The target is azurin-2, a blue copper protein from Alcaligenes xylosoxydans xylosoxydans: AQCEATVESNDAMQYNVKEIVVDKSCKQFTMHLKHVGKMAKVAMGHNLVLTKDADKQAVATDGMGAGLAQDYVKAGDTRVIAHTKVIGGGESDSVTFDVSKIAAGENYAYFCSFPGHWAMMKGTLKLGS

The starting binder is an antibody Fv: VH: EVQLVESGGGLVQPGGSLRLSCAASGFDINIWAMNWVRQAPGKGLEWVGQITFFLDKVTTHYAESVKGRFTISRDDSKNSLYLQMNSLKTEDTAVYYCARSISPLGFGFAYWGQGTTVTVSS VL: DIVMTQTPLSLSVTPGQPASISCKSSQSLVYLEGYQLLNWVLQKPGQSPQRLIYEVSIRASGVPDRFSGSGSGTDFTLKISRVEAEDVGVYYCMQSLKGYTFGQGTKLEIK

This is the structural model for those sequences.
């Protein structure tokens, strides 16, 4: 089974995929983020932050205050299941999480927590059958 | 496609008021830092001010030459940016451009409108 | 305020020849992670300004590779390797570190 997914991001504040389905046979799942643009992380950085869907706005808001040095994710935020670093154009990063941290029937979101991005840069994640 | 269209320019006497509008399309105005930039006749470009959305708050910043006289606002439901200009002076005579920053945090201007002309003259 | 000084203020160039514009800031434009907040803007005759180069050296979409930017700290340069008739206009450098300040502009003409 494929226990990984690749998401591309760009200088237009877009992800190329809108949904990730995690095969229930996976014990761990890896999300790969690529930034296919040219802009520096300071100005157009992107990450992938995985939370319950209901938590995404609050996590993104708290992440703004955390700053770039903390990848725009509040330190110790227990609502965050996994996150990549913030990357700039031409860069890549990956994060692996235990599939036991997600449950069937629950709604999850992945999004970019760089200030201003989450409204355009988001997708769903679910545990598949 | 991103498009910015300014309107509301005209002739006004010193001490008067005028409100400029900038209609945005092709993007959500409440995500991006938005700016006003002006150009006096025969002169270079001068930044006027910026409105951003950060930490769930709308924040505005102004050049010293207009602080206290000009106010930037926006209407998210109309996807529009406004510049309220009060206590106008002859030196405020310029073409006023609306510009979207290259980042939600600012850092430069990616898109510019066509401009609207303000003339302050007695 | 950070003062931006451009030289020359006017250039007259034979088509196909190179052009170079200097921009100096009164303070370093280095920001977090070494990011430098220097941009170049072009205003063609009768048109609105348009983005040319951001972050010192990155060309905006649609800008030909004959345009290049370089420099660091307080000294920056825009170069056009082979000037074409469509390149006429006024070139502004701009800092975005503390507020936004433009240089005086450099008018490029074809001789």
């Amino acid at each position: 089974a494929q226990c990984e997914a690749t998401v591309e991001s760009n200088d237009a504040m877009q992800y190329n995929v809108k949904e990730i389905v995690v095969d229930k046979s996976c014990k761990q799942f890896t999300m790969h983020l690529k930034h296919v643009g040219k802009m520096a992380k300071v100005a157009m950085g992107h990450n992938l932050v995985l939370t319950k869907d209901a938590d995404k706005q609050a996590v993104a808001t708290d992440g703004m205050g955390a700053g770039l040095a903390q990848d725009y994710v509040k330190a110790g935020d227990t609502r965050v299941i996994a996150h990549t670093k913030v990357i700039g154009g031409g860069e890549s990063d990956s994060v692996t999480f235990d599939v036991s941290k997600i449950a069937a029937g629950e709604n999850y979101a992945y999004f970019c927590s760089f200030p201003g991005h989450w409204a355009m840069m988001k997708g769903t994640l679910k545990l598949g059958s | 496609e991103v498009q910015l269209v300014e309107s509301g320019g005209g002739l006004v006497q010193p001490g008067g008021s005028l409100r400029l509008s900038c209609a945005a399309s092709g993007f959500d105005i409440n995500i991006w830092a938005m700016n006003w930039v002006r150009q006096a006749p025969g002169k270079g470009l001068e930044w006027v001010g910026q409105i951003t959305f950060f930490l769930d708050k709308v924040t505005t910043h102004y050049a010293e030459s207009v602080k206290g006289r000009f106010t930037i606002s926006r209407d998210d439901s109309k996807n529009s940016l406004y510049l309220q200009m009060n206590s106008l002076k002859t030196e405020d005579t310029a073409v006023y451009y609306c510009a979207r920053s290259i980042s939600p945090l600012g850092f430069g201007f990616a898109y510019w409108g066509q401009g609207t002309t303000v003339t302050v003259s007695s | 305020d950070i003062v931006m000084t451009q030289t020359p203020l006017s250039l007259s160039v034979t088509p196909g020849q190179p052009a170079s514009i200097s921009c100096k800031s009164s303070q370093s434009l280095v920001y977090l992670e070494g990011y430098q907040l220097l941009n170049w803007v072009l205003q063609k005759p009768g048109q609105s300004p348009q983005r040319l180069i951001y972050e010192v050296s990155i060309r905006a979409s649609g800008v030909p590779d004959r345009f290049s930017g370089s420099g660091s700290g307080t000294d920056f340069t825009l170069k056009i390797s082979r000037v074409e008739a469509e390149d006429v206009g006024v070139y502004y450098c701009m800092q975005s570190l503390k507020g936004y300040t433009f240089g005086q502009g450099t008018k490029l003409e074809i001789k």

The site is a largely hydrophobic patch built around target Met13, Met39 to Met44, Met64 and the loop from Phe114 to Met120. The antibody's VH loops cover most of it, while VL meets the stretch from Lys38 to Ala43. Binder residues are labelled VH or VL, and numbering runs sequentially along each chain rather than following an antibody scheme.

Every structure and every effect on binding here is computed, not measured. Each variant is made from the best design so far, called the template, and compared with it.

The first variant is VL p.Leu37Val, and the predicted verdict is stabilizing for binding. Neither leucine nor valine at this CDR-L1 position keeps up any contact with the target, so the contacts don't explain the gain. The smaller side chain may subtly change how the loop settles. VL Val37 joins the template.

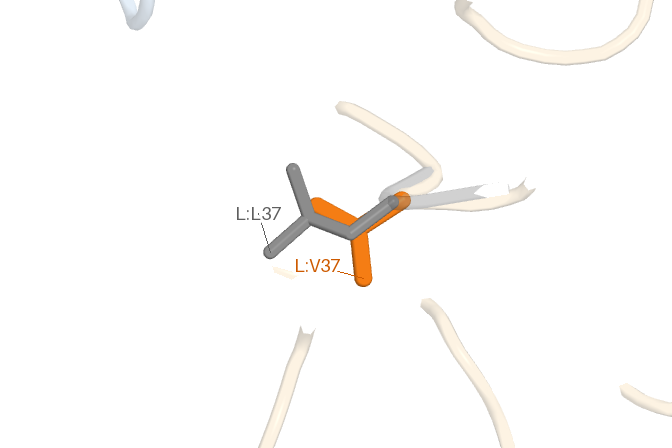
VL p.Leu37Val, with the old side chain in gray and the new one in orange; target residues, blue in these close-ups, are too distant to appear here. The close-ups each come from a single predicted structure, whose polar contacts are dashed; the text goes by what most predictions agree on, which may be fewer bonds.

The binder with VH p.Leu105Gln is a weaker predicted hit than the template. In CDR-H3, leucine rests against target Phe114 and Pro115. Glutamine trades that packing for a hydrogen bond to the Pro115 backbone. Nearby, VH Ser103 loses its hydrogen bond and packing with target Ala43, and VH Phe107 leaves target Val42. A polar bond seems a poor replacement for nonpolar contact at this spot.

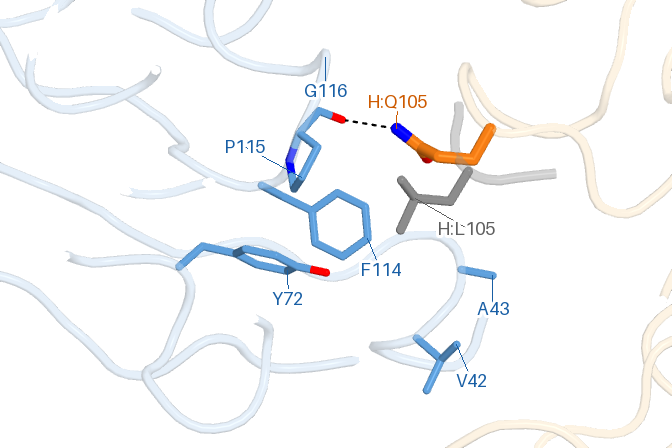
VH p.Leu105Gln, with target residues including Phe114, Pro115 and Gly116.

With VH p.Leu105Ile, the binder's modelled hold on the target is far looser. Leucine lies against target Phe114 and Pro115, but the isoleucine variant cannot be placed reliably, so there are no new contacts to read. Isoleucine is the same size and similarly greasy, yet branches closer to the backbone. This suggests that shape matters here as well as hydrophobicity. Leucine stays.

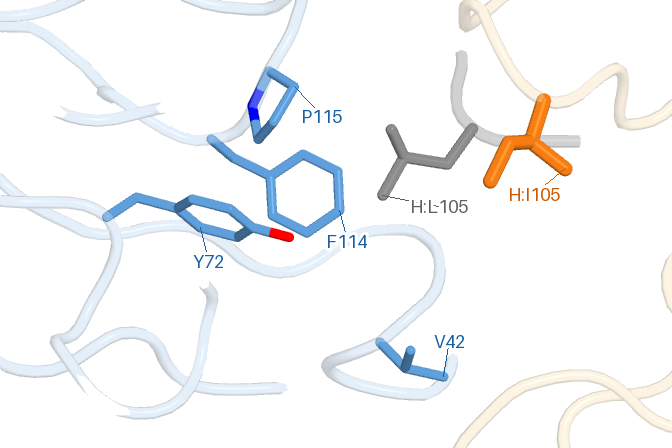
VH p.Leu105Ile beside target Val42, Tyr72, Phe114 and Pro115.

After VL p.Leu32Ser/p.Tyr35Leu/p.Val56Ala, computed binding is reduced. In CDR-L1, the Tyr35 ring spans target Ala40, Val42 and Ala43, whereas leucine reaches only Val42. VL position 32 grazes Val42 before and after, and VL position 56, in CDR-L2, has no lasting contact either way.

Elsewhere, VL Glu55 gains packing against target Ala40, but VH Trp32, Ser103 and Leu105 lose theirs against target Met44, Ala43 and Pro115, respectively. Losing the broad aromatic ring is a plausible cause, though the three mutations cannot be separated. None is kept.

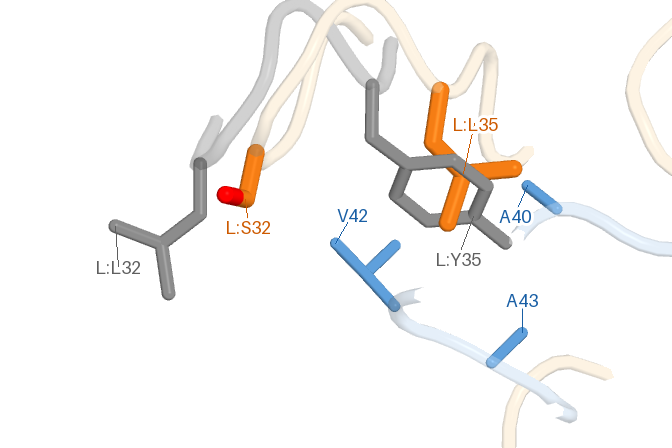
VL p.Leu32Ser/p.Tyr35Leu near target Ala40, Val42 and Ala43.

Relative to the template, VL p.Glu55Asp makes the predicted interaction stronger. This CDR-L2 residue only brushes target Ala40 in either form, so the contacts offer no clear reason. Aspartate keeps the negative charge on a shorter, less flexible side chain, which might be easier to accommodate at the edge of the site. The template now carries VL Val37 and Asp55.

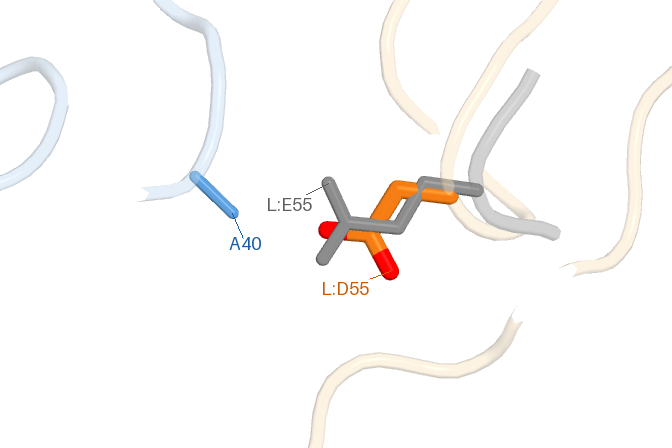
VL p.Glu55Asp next to target Ala40.

VH p.Phe54Val is predicted to give a worse binder. The phenylalanine in CDR-H2 lies against target Met64 and Pro115, both good partners for an aromatic ring. Valine loses Met64 and only skims Pro115. VH Pro104 picks up target Met13, while VL Glu33 stops packing against target Lys41. In this setting, the smaller side chain probably leaves hydrophobic surface uncovered, and the template is unchanged.

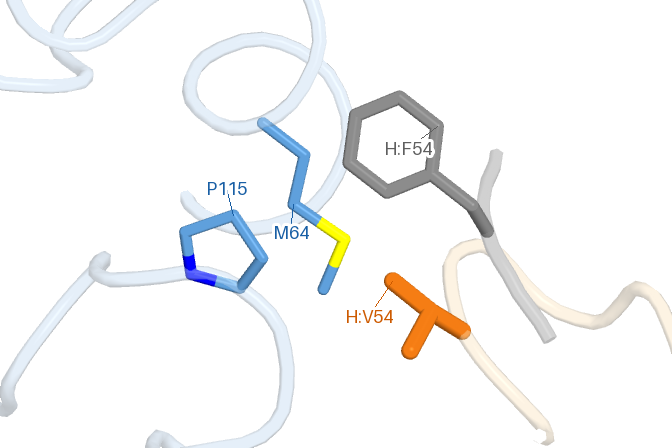
VH p.Phe54Val with target Met64 and Pro115.

For VL p.Gln36Asn, the computed verdict is destabilizing for binding. Neither amide at this CDR-L1 position engages the target consistently, and a new contact between VH Pro104 and target Met13 doesn't account for the decline. An indirect effect on the loop is possible, since neighbouring VL Tyr35 sits on the target. Glutamine is retained.

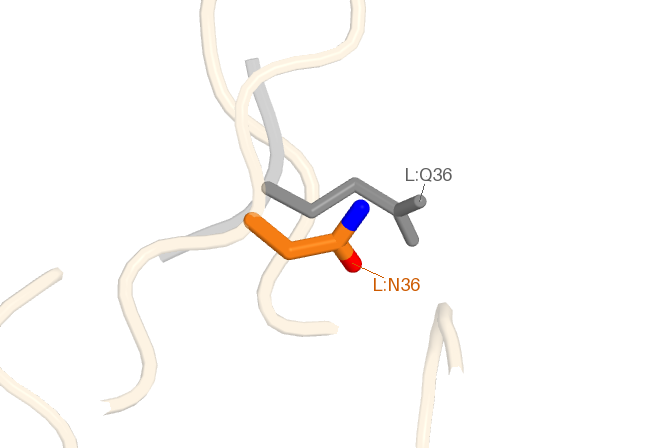
VL p.Gln36Asn, with no target residue near enough to be shown.

The binder with VL p.Leu32Arg is modelled as a weaker hit than the template. Leucine makes glancing contact with target Val42. Arginine also reaches target Leu68, but meets both only lightly. VH Pro104 again gains target Met13, while VL Glu33 loses its salt bridge to target Lys41. The added positive charge may disturb that neighbouring pair without packing well enough to compensate. This variant is set aside.

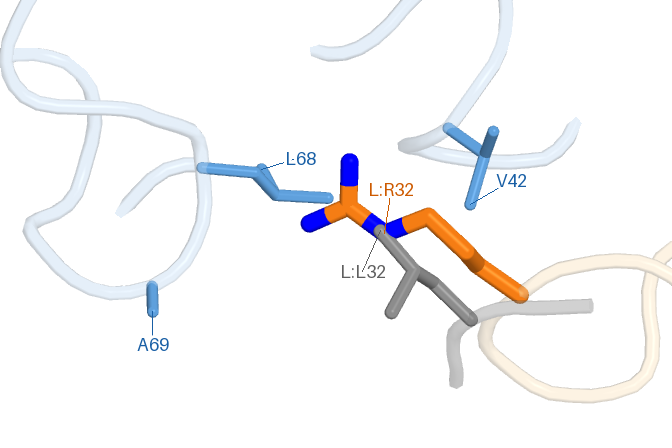
VL p.Leu32Arg near target Val42, Leu68 and Ala69.

With VH p.Phe53Asn/p.Phe54Val and VL p.Leu32Arg together, the predicted hold on the target is tighter. VH position 53, in CDR-H2, has no persistent target contact as either residue. VH Val54 gives up the phenylalanine's contact with target Met64 but sits against Pro115. VL Arg32 settles onto target Val42 and Leu68, where leucine only grazed Val42.

The wider interface shifts too. VH Ile31 trades target Gly116 for Ala119, VH Trp32 trades target Met44 for Met120, and VH Leu55 gains target Ala60. VH Ser103 loses its hydrogen bond to the target Ala43 backbone.

Two of these mutations each fare worse alone on the same template, so context clearly matters. Asn53 may let CDR-H2 rearrange, but it is never tested alone, and the credit belongs to the combination. All three enter the template.

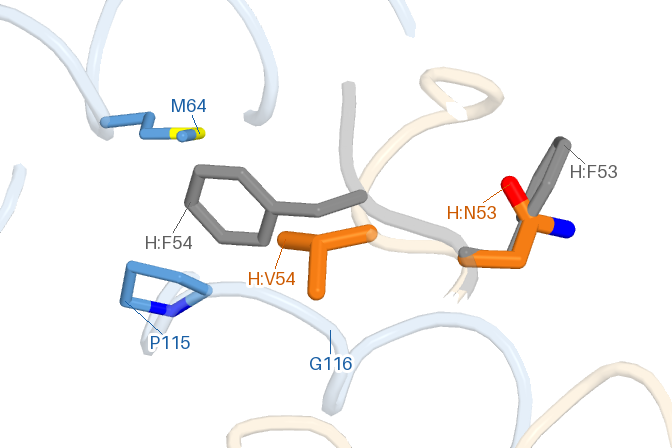
VH p.Phe53Asn/p.Phe54Val, with the old binder overlaid on the new pose, beside target Met64, Pro115 and Gly116.

After VH p.Trp32Met, predicted binding is sharply reduced. The CDR-H1 tryptophan lies against target Met13 and Met120, while the methionine variant yields no trustworthy binding geometry. Methionine side chains pair well with aromatic faces, and a thin, flexible replacement probably cannot offer the platform that the indole ring does. Tryptophan stays.

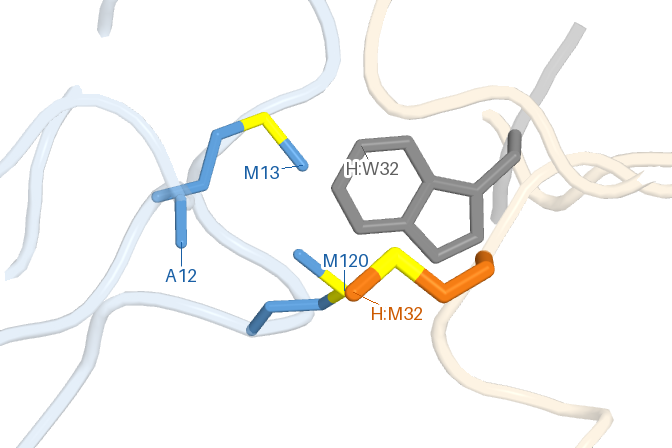
VH p.Trp32Met with target Ala12, Met13 and Met120.

Relative to the template, VH p.Leu105Tyr with VL p.Tyr54Val/p.Asp55Gly makes the modelled interaction much weaker. VH Tyr105 meets target Pro115 in place of the leucine's Phe114. Framework residue VL Tyr54 leans on target Met39, which valine scarcely reaches, and VL Gly55 loses the aspartate's faint contact with that same methionine. VL Tyr31 gains target Val42. Poorer packing at Phe114, at Met39 or at both could be responsible, but no single mutation can be blamed. All are dropped.

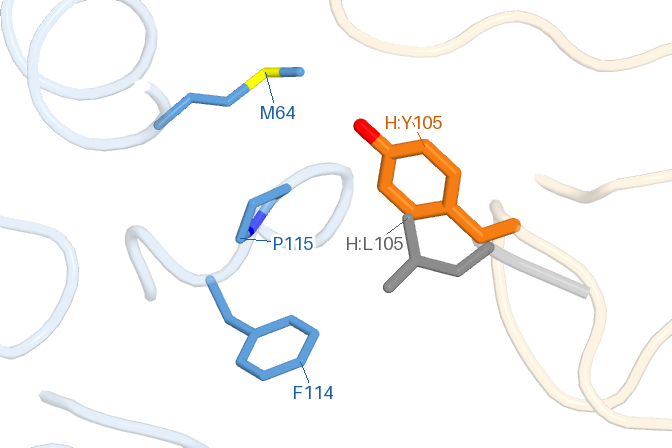
VH p.Leu105Tyr beside target Met64, Phe114 and Pro115.

VH p.Ile31Tyr is expected to make a worse binder. Both isoleucine and tyrosine at this CDR-H1 position contact target Ala119 and Met120, so the contacts alone don't explain the difference. The larger ring may fit the same surface less comfortably. The template keeps isoleucine.

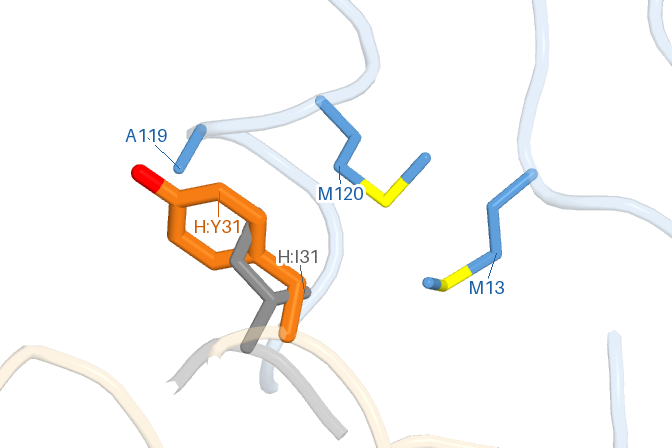
VH p.Ile31Tyr with target Met13, Ala119 and Met120.

For VH p.Ile31Met, the predicted verdict is strongly destabilizing for binding. Methionine also keeps target Ala119 and Met120. VH Trp32 gains target Ala12 and VL Tyr31 gains target Val42, while VH Leu55 loses target Ala60. These shifts hardly explain so large a drop. Taken with the tyrosine result, it suggests a preference for a compact, beta-branched side chain, and isoleucine remains.

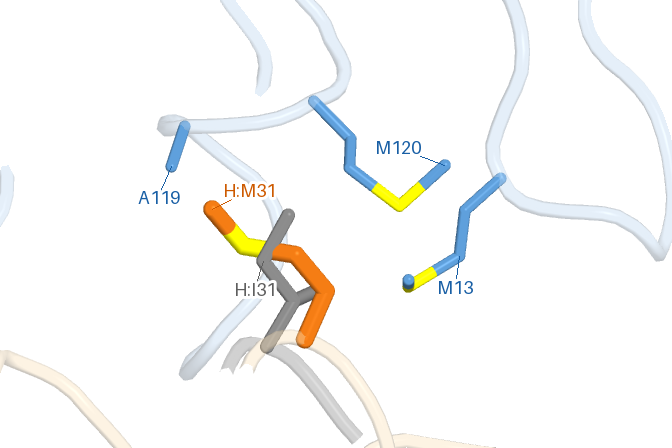
VH p.Ile31Met with target Met13, Ala119 and Met120.

The binder with VH p.Ile102Val is computed to be a comparable hit to the template. Valine is one carbon smaller, but still reaches target Met39 from CDR-H3, which may be why it is tolerated. VH Leu55 loses target Ala60 and VH Asp56 loses its hydrogen bond to target Gln57, at no clear overall cost. With nothing gained, the template stands.

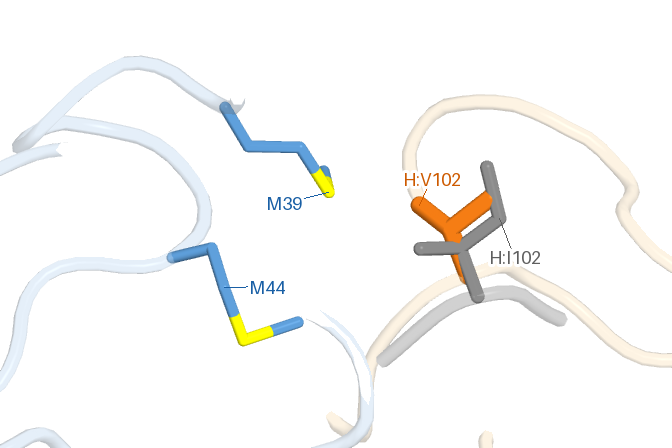
VH p.Ile102Val near target Met39 and Met44.

The best design overall combines VH p.Phe53Asn/p.Phe54Val with VL p.Leu32Arg/p.Leu37Val/p.Glu55Asp: VH: EVQLVESGGGLVQPGGSLRLSCAASGFDINIWAMNWVRQAPGKGLEWVGQITNVLDKVTTHYAESVKGRFTISRDDSKNSLYLQMNSLKTEDTAVYYCARSISPLGFGFAYWGQGTTVTVSS VL: DIVMTQTPLSLSVTPGQPASISCKSSQSLVYREGYQVLNWVLQKPGQSPQRLIYDVSIRASGVPDRFSGSGSGTDFTLKISRVEAEDVGVYYCMQSLKGYTFGQGTKLEIK

It is predicted to bind far better than the starting antibody, although confidence in its modelled interface is only moderate.

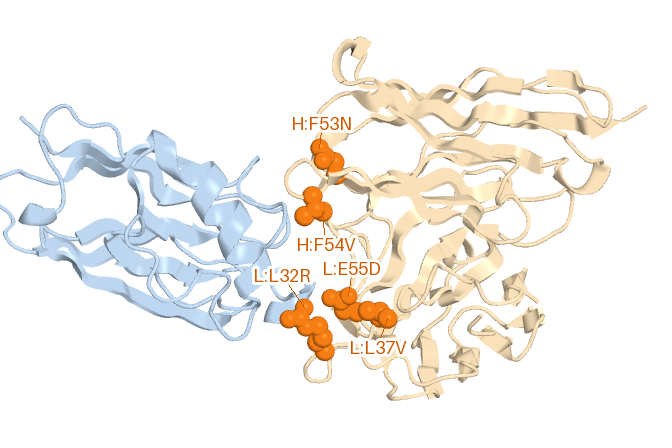
The whole final complex, with the target in pale blue, the binder in pale orange and the side chains that differ from the start as orange spheres.

For this target, the predictions favor well-fitted nonpolar side chains over the methionine-rich patch. The clearest preferences are compact VH Ile31 against target Ala119 and Met120, aromatic VH Trp32 against target Met13 and Met120, and leucine at VH 105 against target Phe114. Either isoleucine or valine at VH 102 serves target Met39. VH Leu55, Pro104 and Phe107 add further packing, though they are never varied.

On VL, the predictions support keeping Tyr35 over target Ala40, Val42 and Ala43, and Tyr54 over target Met39, with the caveat that both are changed only in combinations. They also favor the shorter VL Val37 and Asp55, despite little or no direct contact. VH Asn53, VH Val54 and VL Arg32 are best carried as a set, because the last two are each unfavorable alone.

The changes to avoid are glutamine or isoleucine at VH 105, longer side chains at VH 31 and loss of the ring at VH 32. At these positions, even exchanging one hydrophobic residue for another can carry a large predicted cost.